# Side-chain swaps in a minibinder against FdhD

The target is the sulfur carrier protein FdhD from Bacillota. Its binding site consists mainly of β-strands, with exposed backbone and a hydrophobic patch bordered by acidic residues.

Target sequence: MPEKPGQKDSKRVILPVTLYRDGRFAAGSDTLVRETPVTLFLNDEEFVTLVCSPGELKELAVGFLCSEGVLQRREDLKSIVINEDDGLIWVETARPSQSEEMFLKRFITTCCGRGRASFYFINDARGVSPVTSGLTATPGQIFFLSGQLEEKSALFRETGGAHSAALCTTESVVCFYEDIGRHNAVDKIFGRCFLEGIPFADKILVFSGRISSEILIKVAKMGIPVIVSRSAPTELAVKLADELGITVVGFAREDRLNVYTHPGRVGDQKSTGPS

Starting binder, 94 residues: MRKDTSLYIREYIGLVDGEKRPKADLVLKTKDKDLAKRVLKFLKEEKPKLKEGIVGNIGLFRDPITGIYSLYAVTLKEQLDEKIVERVIEIVNQ

Every structure and effect described here is predicted, and none comes from a measurement. Each variant is made from, and compared with, the best design so far, called the parent.

## Arginine 10 to lysine, aspartate 17 to asparagine

Arg10, on the binder's first strand, forms salt bridges with target Asp85 and Asp86. Asp17, in the following loop, rests against target Ser79 and hydrogen-bonds to the backbone of Ile80.

Against FdhD, these swaps make for a far better predicted binder, which becomes the parent. Lys10 keeps only the Asp86 bridge, while Asn17 preserves the aspartate's contacts. Removing a negative charge near an acidic site may help, although neither swap is tested alone.

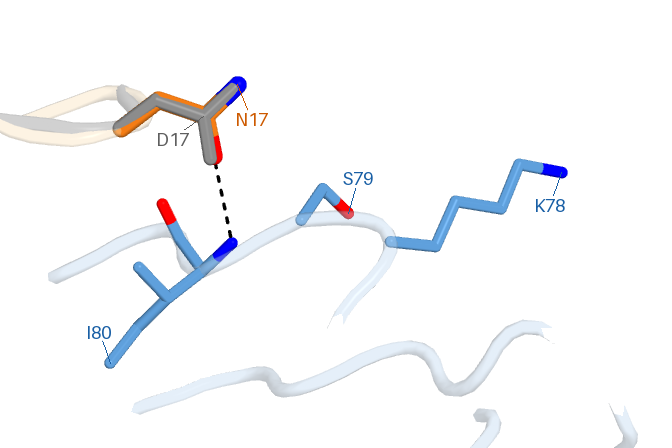
Aspartate 17 to asparagine, with the old side chain gray, the new one orange, and target Lys78, Ser79 and Ile80 blue. Here and below, any dashes link polar atoms that lie close in one sampled model; the description keeps to bonds found in a majority of the models.

## Aspartate 25 to glycine, tyrosine 72 to isoleucine

In the parent, Asp25 on the second strand hydrogen-bonds to target Asn83. Tyr72, on the fourth, hydrogen-bonds to target Asp86 and lies against Leu88 and Trp90.

The modelled interface after these swaps is plausibly far less stable, so the parent stays. No reliable bound arrangement emerges. Isoleucine may fail to replace the ring's reach, and glycine may loosen its strand.

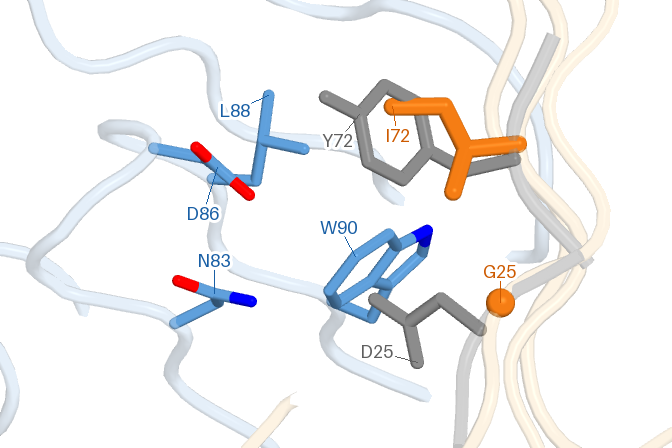
Tyrosine 72 to isoleucine and aspartate 25 to glycine, with target Asn83, Asp86, Leu88 and Trp90.

## Asparagine 57 to valine, isoleucine 58 to asparagine

On the binder's third strand, Asn57 touches target Trp90 and hydrogen-bonds to Glu92. Its neighbor Ile58 leans on target Asp44 and uses its backbone to hydrogen-bond with Asp44 and Trp90.

The predicted annotation is strongly affinity-reducing, and both swaps are dropped. The binder's placement becomes uncertain. Valine cannot make asparagine's side-chain hydrogen bond, and Asn58 may support the strand less well than isoleucine.

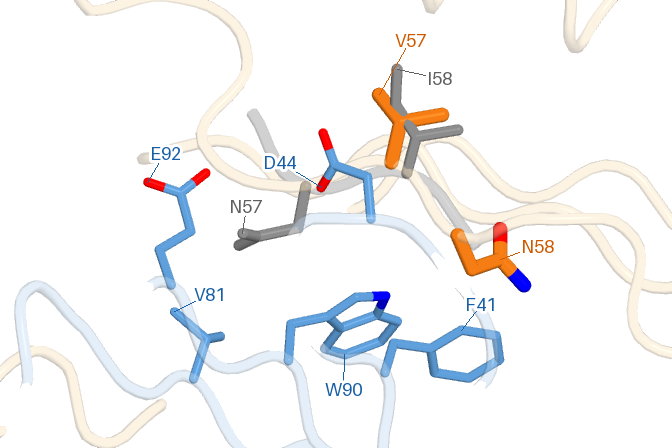
Isoleucine 58 to asparagine and asparagine 57 to valine, near target Asp44, Trp90 and Glu92.

## Lysine 44 to glutamine, glycine 59 to valine

Lys44, on the binder's first helix, forms a salt bridge with target Glu45. Gly59, on its third strand, just grazes target Phe41 and Trp90.

The computed binding call is a large loss, leaving the parent in place. Without a dependable model of this complex, the likely causes are the missing charge, crowding by valine beside the target's rings, or both.

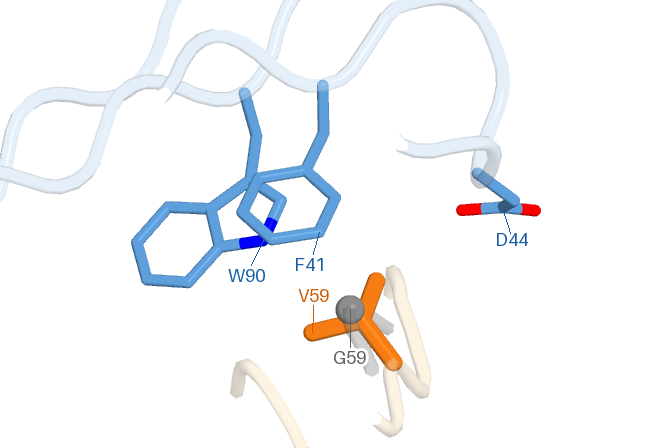
Glycine 59 to valine, beside target Phe41, Asp44 and Trp90.

## Leucine 15 to glutamate, glycine 56 to phenylalanine

Leu15, on the binder's first strand, pairs backbone to backbone with target Ile82 and rests against it. Binder Gly56, in a loop, brushes target Asp44.

Together the swaps make for a better predicted binder, and both are carried forward. Glu15 keeps the Ile82 contacts, while Phe56 finds no lasting partner on the target. Hydrogen bonds from binder Asp25 to target Asn83 and from binder Asn57 to target Glu92 disappear, so the contacts do not explain the gain.

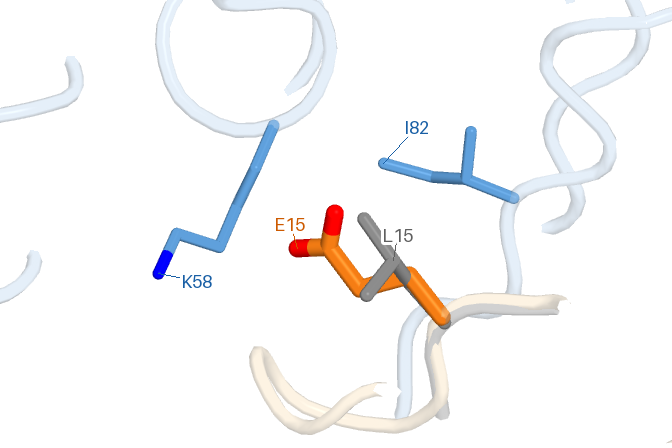
Leucine 15 to glutamate, with target Lys58 and Ile82.

## Lysine 47 to glutamate, valine 74 to glutamate

Lys47, on the binder's first helix, makes salt bridges to target Asp44 and Glu92. Val74, on its fourth strand, sits against target Trp90.

The predicted interface is plausibly much less stable, and the parent is kept. No convincing binding geometry is found. Glu47 would probably repel the lysine's acidic partners, and Glu74 would bring a charge onto the hydrophobic patch.

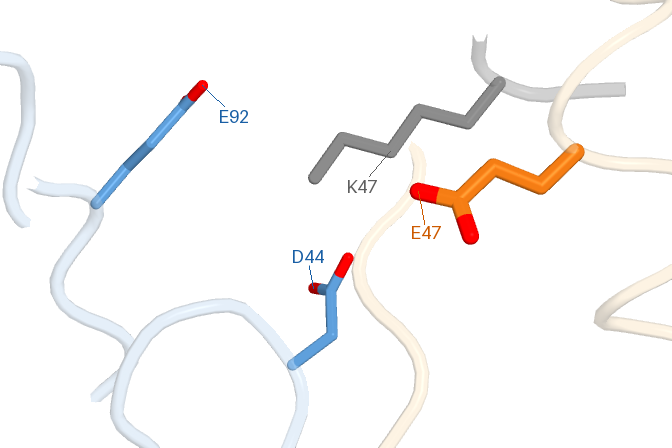
Lysine 47 to glutamate, with target Asp44 and Glu92.

## Tyrosine 12 to lysine, valine 16 to isoleucine

Along the binder's first strand, Tyr12 lies against target Asn83 and Val16 against target Val81.

This pair is annotated as sharply reducing predicted affinity and is discarded. Lys12 only skims Asn83, and Ile16 only skims target Ser79 and Ile80. Packing also lapses between binder Lys10 and target Asp86, and between binder Glu15 and target Ile82, suggesting that the whole strand sits less snugly.

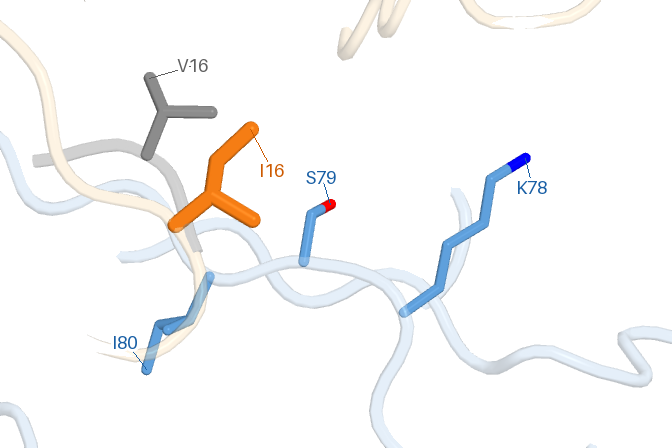
Valine 16 to isoleucine near target Lys78, Ser79 and Ile80, with the old binder laid onto the new pose.

## Lysine 47 to glycine, glycine 59 to proline

Binder Lys47 pairs with the charges of target Asp44 and Glu92, while binder Gly59 lightly touches target Phe41 and Trp90.

The binding call is a heavy predicted loss, so the parent stands. The variant cannot be placed with confidence. Glycine removes the side chain that forms the salt bridges, and proline, lacking a backbone NH, may distort the third strand.

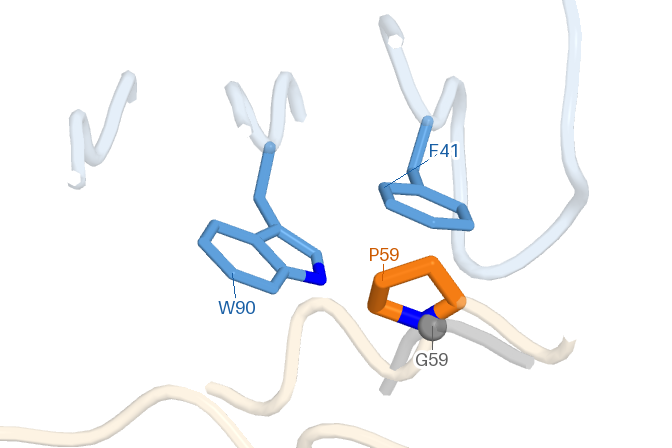
Glycine 59 to proline near target Phe41 and Trp90, with the variant laid onto the parent's pose.

## Lysine 23 to leucine, alanine 73 to glutamine

Lys23, on the binder's second strand, scarcely reaches target Val81. Ala73, on its fourth, has no persistent target contact.

These swaps are expected to make a better binder, and the variant becomes the parent. Leu23 brushes target Val81 and Ile82, and Gln73 has no regular partner on the target. Binder Asp25 and Asn57 regain their hydrogen bonds to target Asn83 and Glu92, respectively, though Asp25 also sits near the like charge of target Asp86. The benefit may be indirect, through better seating of the binder's sheet.

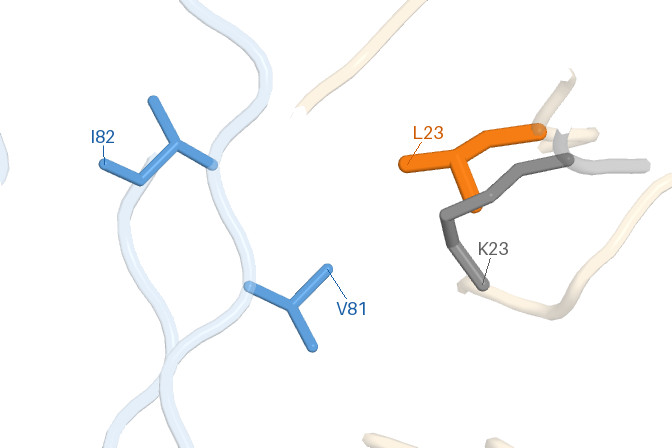
Lysine 23 to leucine, with target Val81 and Ile82.

## Glycine 14 to phenylalanine, isoleucine 58 to tyrosine

Gly14, on the binder's first strand, makes glancing contact with target Ile82. Binder Ile58 rests on target Asp44, and its backbone hydrogen-bonds to Asp44 and Trp90.

After these swaps the computed interface is plausibly far less stable, and neither is kept. The bound position is unresolved. Either new ring could crowd a strand that needs to approach the target closely.

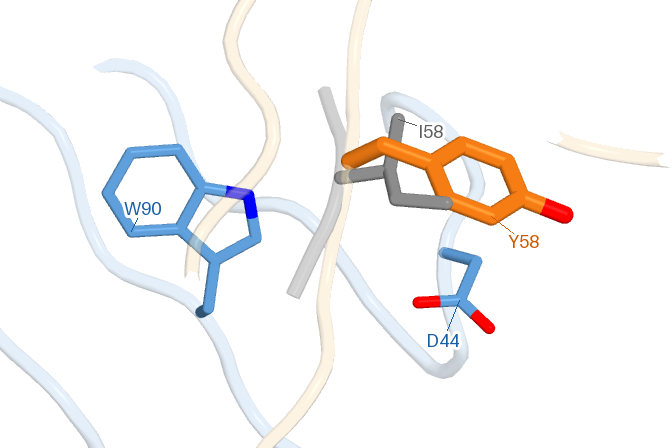
Isoleucine 58 to tyrosine, with target Asp44 and Trp90.

## Glutamate 15 to aspartate, phenylalanine 61 to lysine

Binder Glu15 touches target Ile82 and pairs with its backbone. Phe61, on the binder's third strand, nestles against target Phe41, Glu46 and Leu88.

The predicted annotation is roughly affinity-neutral, so the parent remains. Asp15 retains the Ile82 contacts. Lys61 lies along target Phe41 and Thr39 and hydrogen-bonds to the threonine, which may offset the loss of the ring.

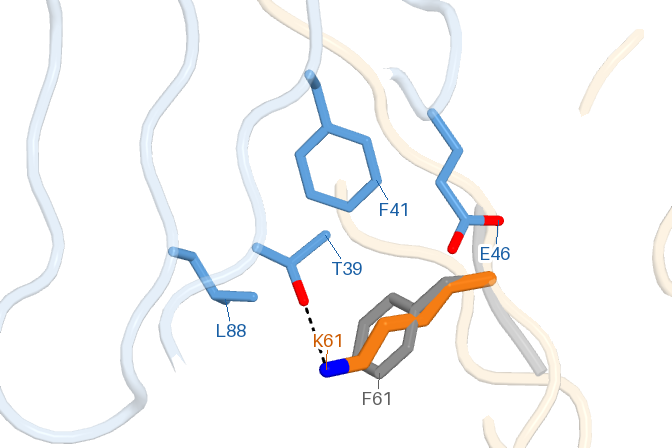
Phenylalanine 61 to lysine, with target Thr39, Phe41, Glu46 and Leu88.

## Tyrosine 12 to isoleucine, leucine 23 to valine

Binder Tyr12 leans on target Asn83, and binder Leu23 sits at the fringe of target Val81 and Ile82.

The modelled binding call is a large loss, and the variant is set aside. Yet Ile12 contacts target Val81 and Asn83, Val23 contacts target Val81, and binder Glu15 gains a salt bridge to target Lys58. These contacts do not account for the result, although both variants that replace Tyr12 fare badly, hinting that its ring matters.

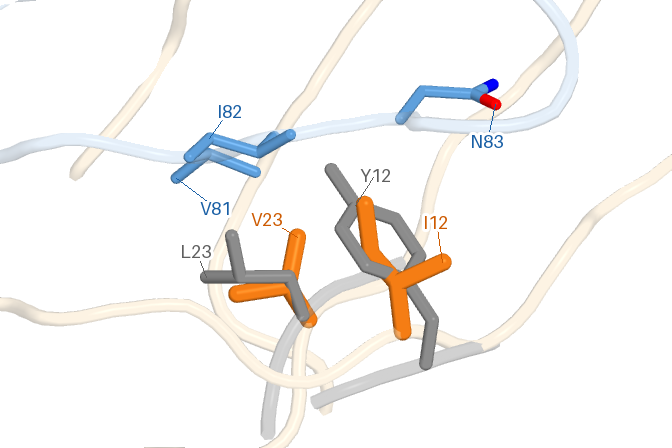
Tyrosine 12 to isoleucine and leucine 23 to valine near target Val81, Ile82 and Asn83, with the old binder laid onto the new pose.

## Glutamate 15 to tyrosine, phenylalanine 61 to threonine

In the parent, Glu15 holds the backbone pairing with target Ile82, and Phe61 covers target Phe41, Glu46 and Leu88.

The swaps make for an essentially unchanged predicted binder and are not adopted. Tyr15 keeps the Ile82 contacts, as suits a position that seems to work mainly through its backbone. Thr61 touches target Phe41 and hydrogen-bonds to Glu46, perhaps compensating for reduced packing and for a lost backbone hydrogen bond from binder Ile58 to target Trp90.

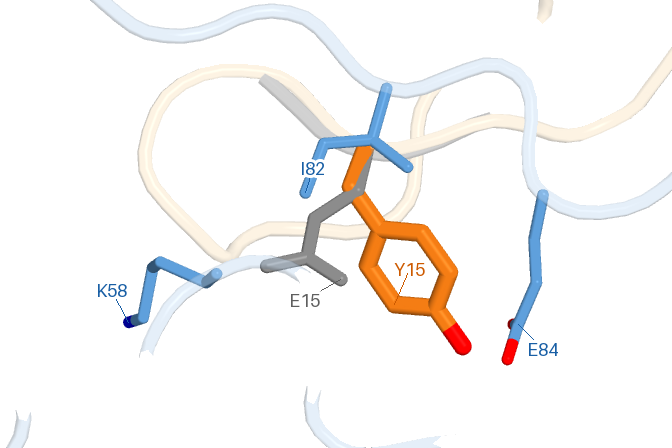
Glutamate 15 to tyrosine, with target Lys58, Ile82 and Glu84.

## Lysine 44 to alanine, glycine 59 to glutamine

Binder Lys44 bridges to target Glu45, and binder Gly59 lies just within reach of target Phe41 and Trp90.

The resulting interface is plausibly much less stable in the prediction, so the parent is retained. No trustworthy complex results. As with the earlier swaps at these positions, a lost salt bridge and added bulk are both candidate causes and cannot be separated.

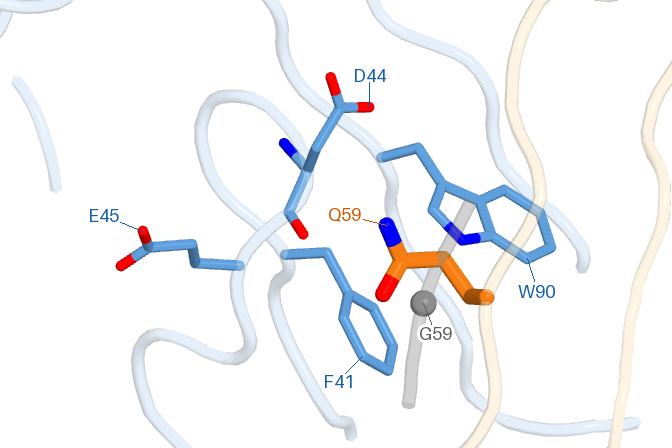
Glycine 59 to glutamine, with target Phe41, Asp44, Glu45 and Trp90.

## The best design and what the target favors

The best design is the variant that introduces leucine 23 and glutamine 73. It also carries Lys10, Glu15, Asn17 and Phe56, and it is predicted to bind far better than the start, with a confidently modelled interface.

Final sequence: MRKDTSLYIKEYIGEVNGEKRPLADLVLKTKDKDLAKRVLKFLKEEKPKLKEGIVFNIGLFRDPITGIYSLYQVTLKEQLDEKIVERVIEIVNQ

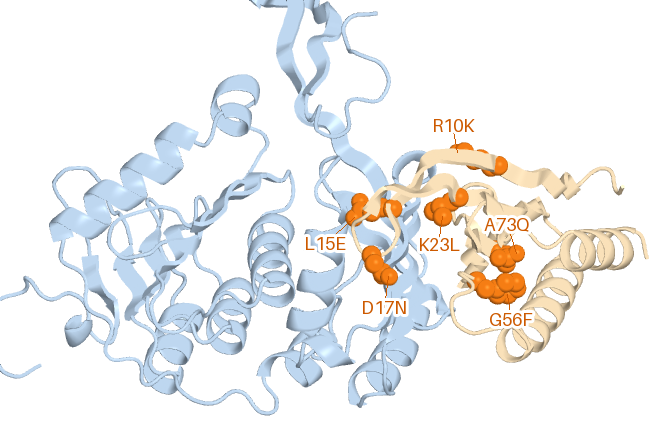
The whole final complex, with the target pale blue, the binder pale orange, and side chains that differ from the start as orange spheres.

Because the swaps come in pairs, preferences at single positions are inferences. The predictions favor a binder that pairs its backbone with target Ile80 and Ile82 through positions 17 and 15. Position 15 accepts varied side chains, and neutral asparagine suits position 17. Nearby, binder Tyr12 and Val16 appear worth keeping against target Asn83 and Val81.

Over the target's hydrophobic patch of Phe41, Leu88 and Trp90, the favored binder has aromatic Tyr72, compact nonpolar Val74, and a third strand carrying Asn57, Ile58 and Gly59. Position 61 is more forgiving, tolerating polar residues that still touch Phe41 and add a hydrogen bond. At the acidic rim, the predictions favor positive charge: binder Lys10 facing target Asp86, Lys44 facing target Glu45, and Lys47 facing target Asp44 and Glu92.

The predictions argue against removing the binder's helix lysines 44 and 47 or its tyrosines 12 and 72, placing acids at 47 or 74, and adding bulk at 14, 58 or 59, where its strands run close to the target.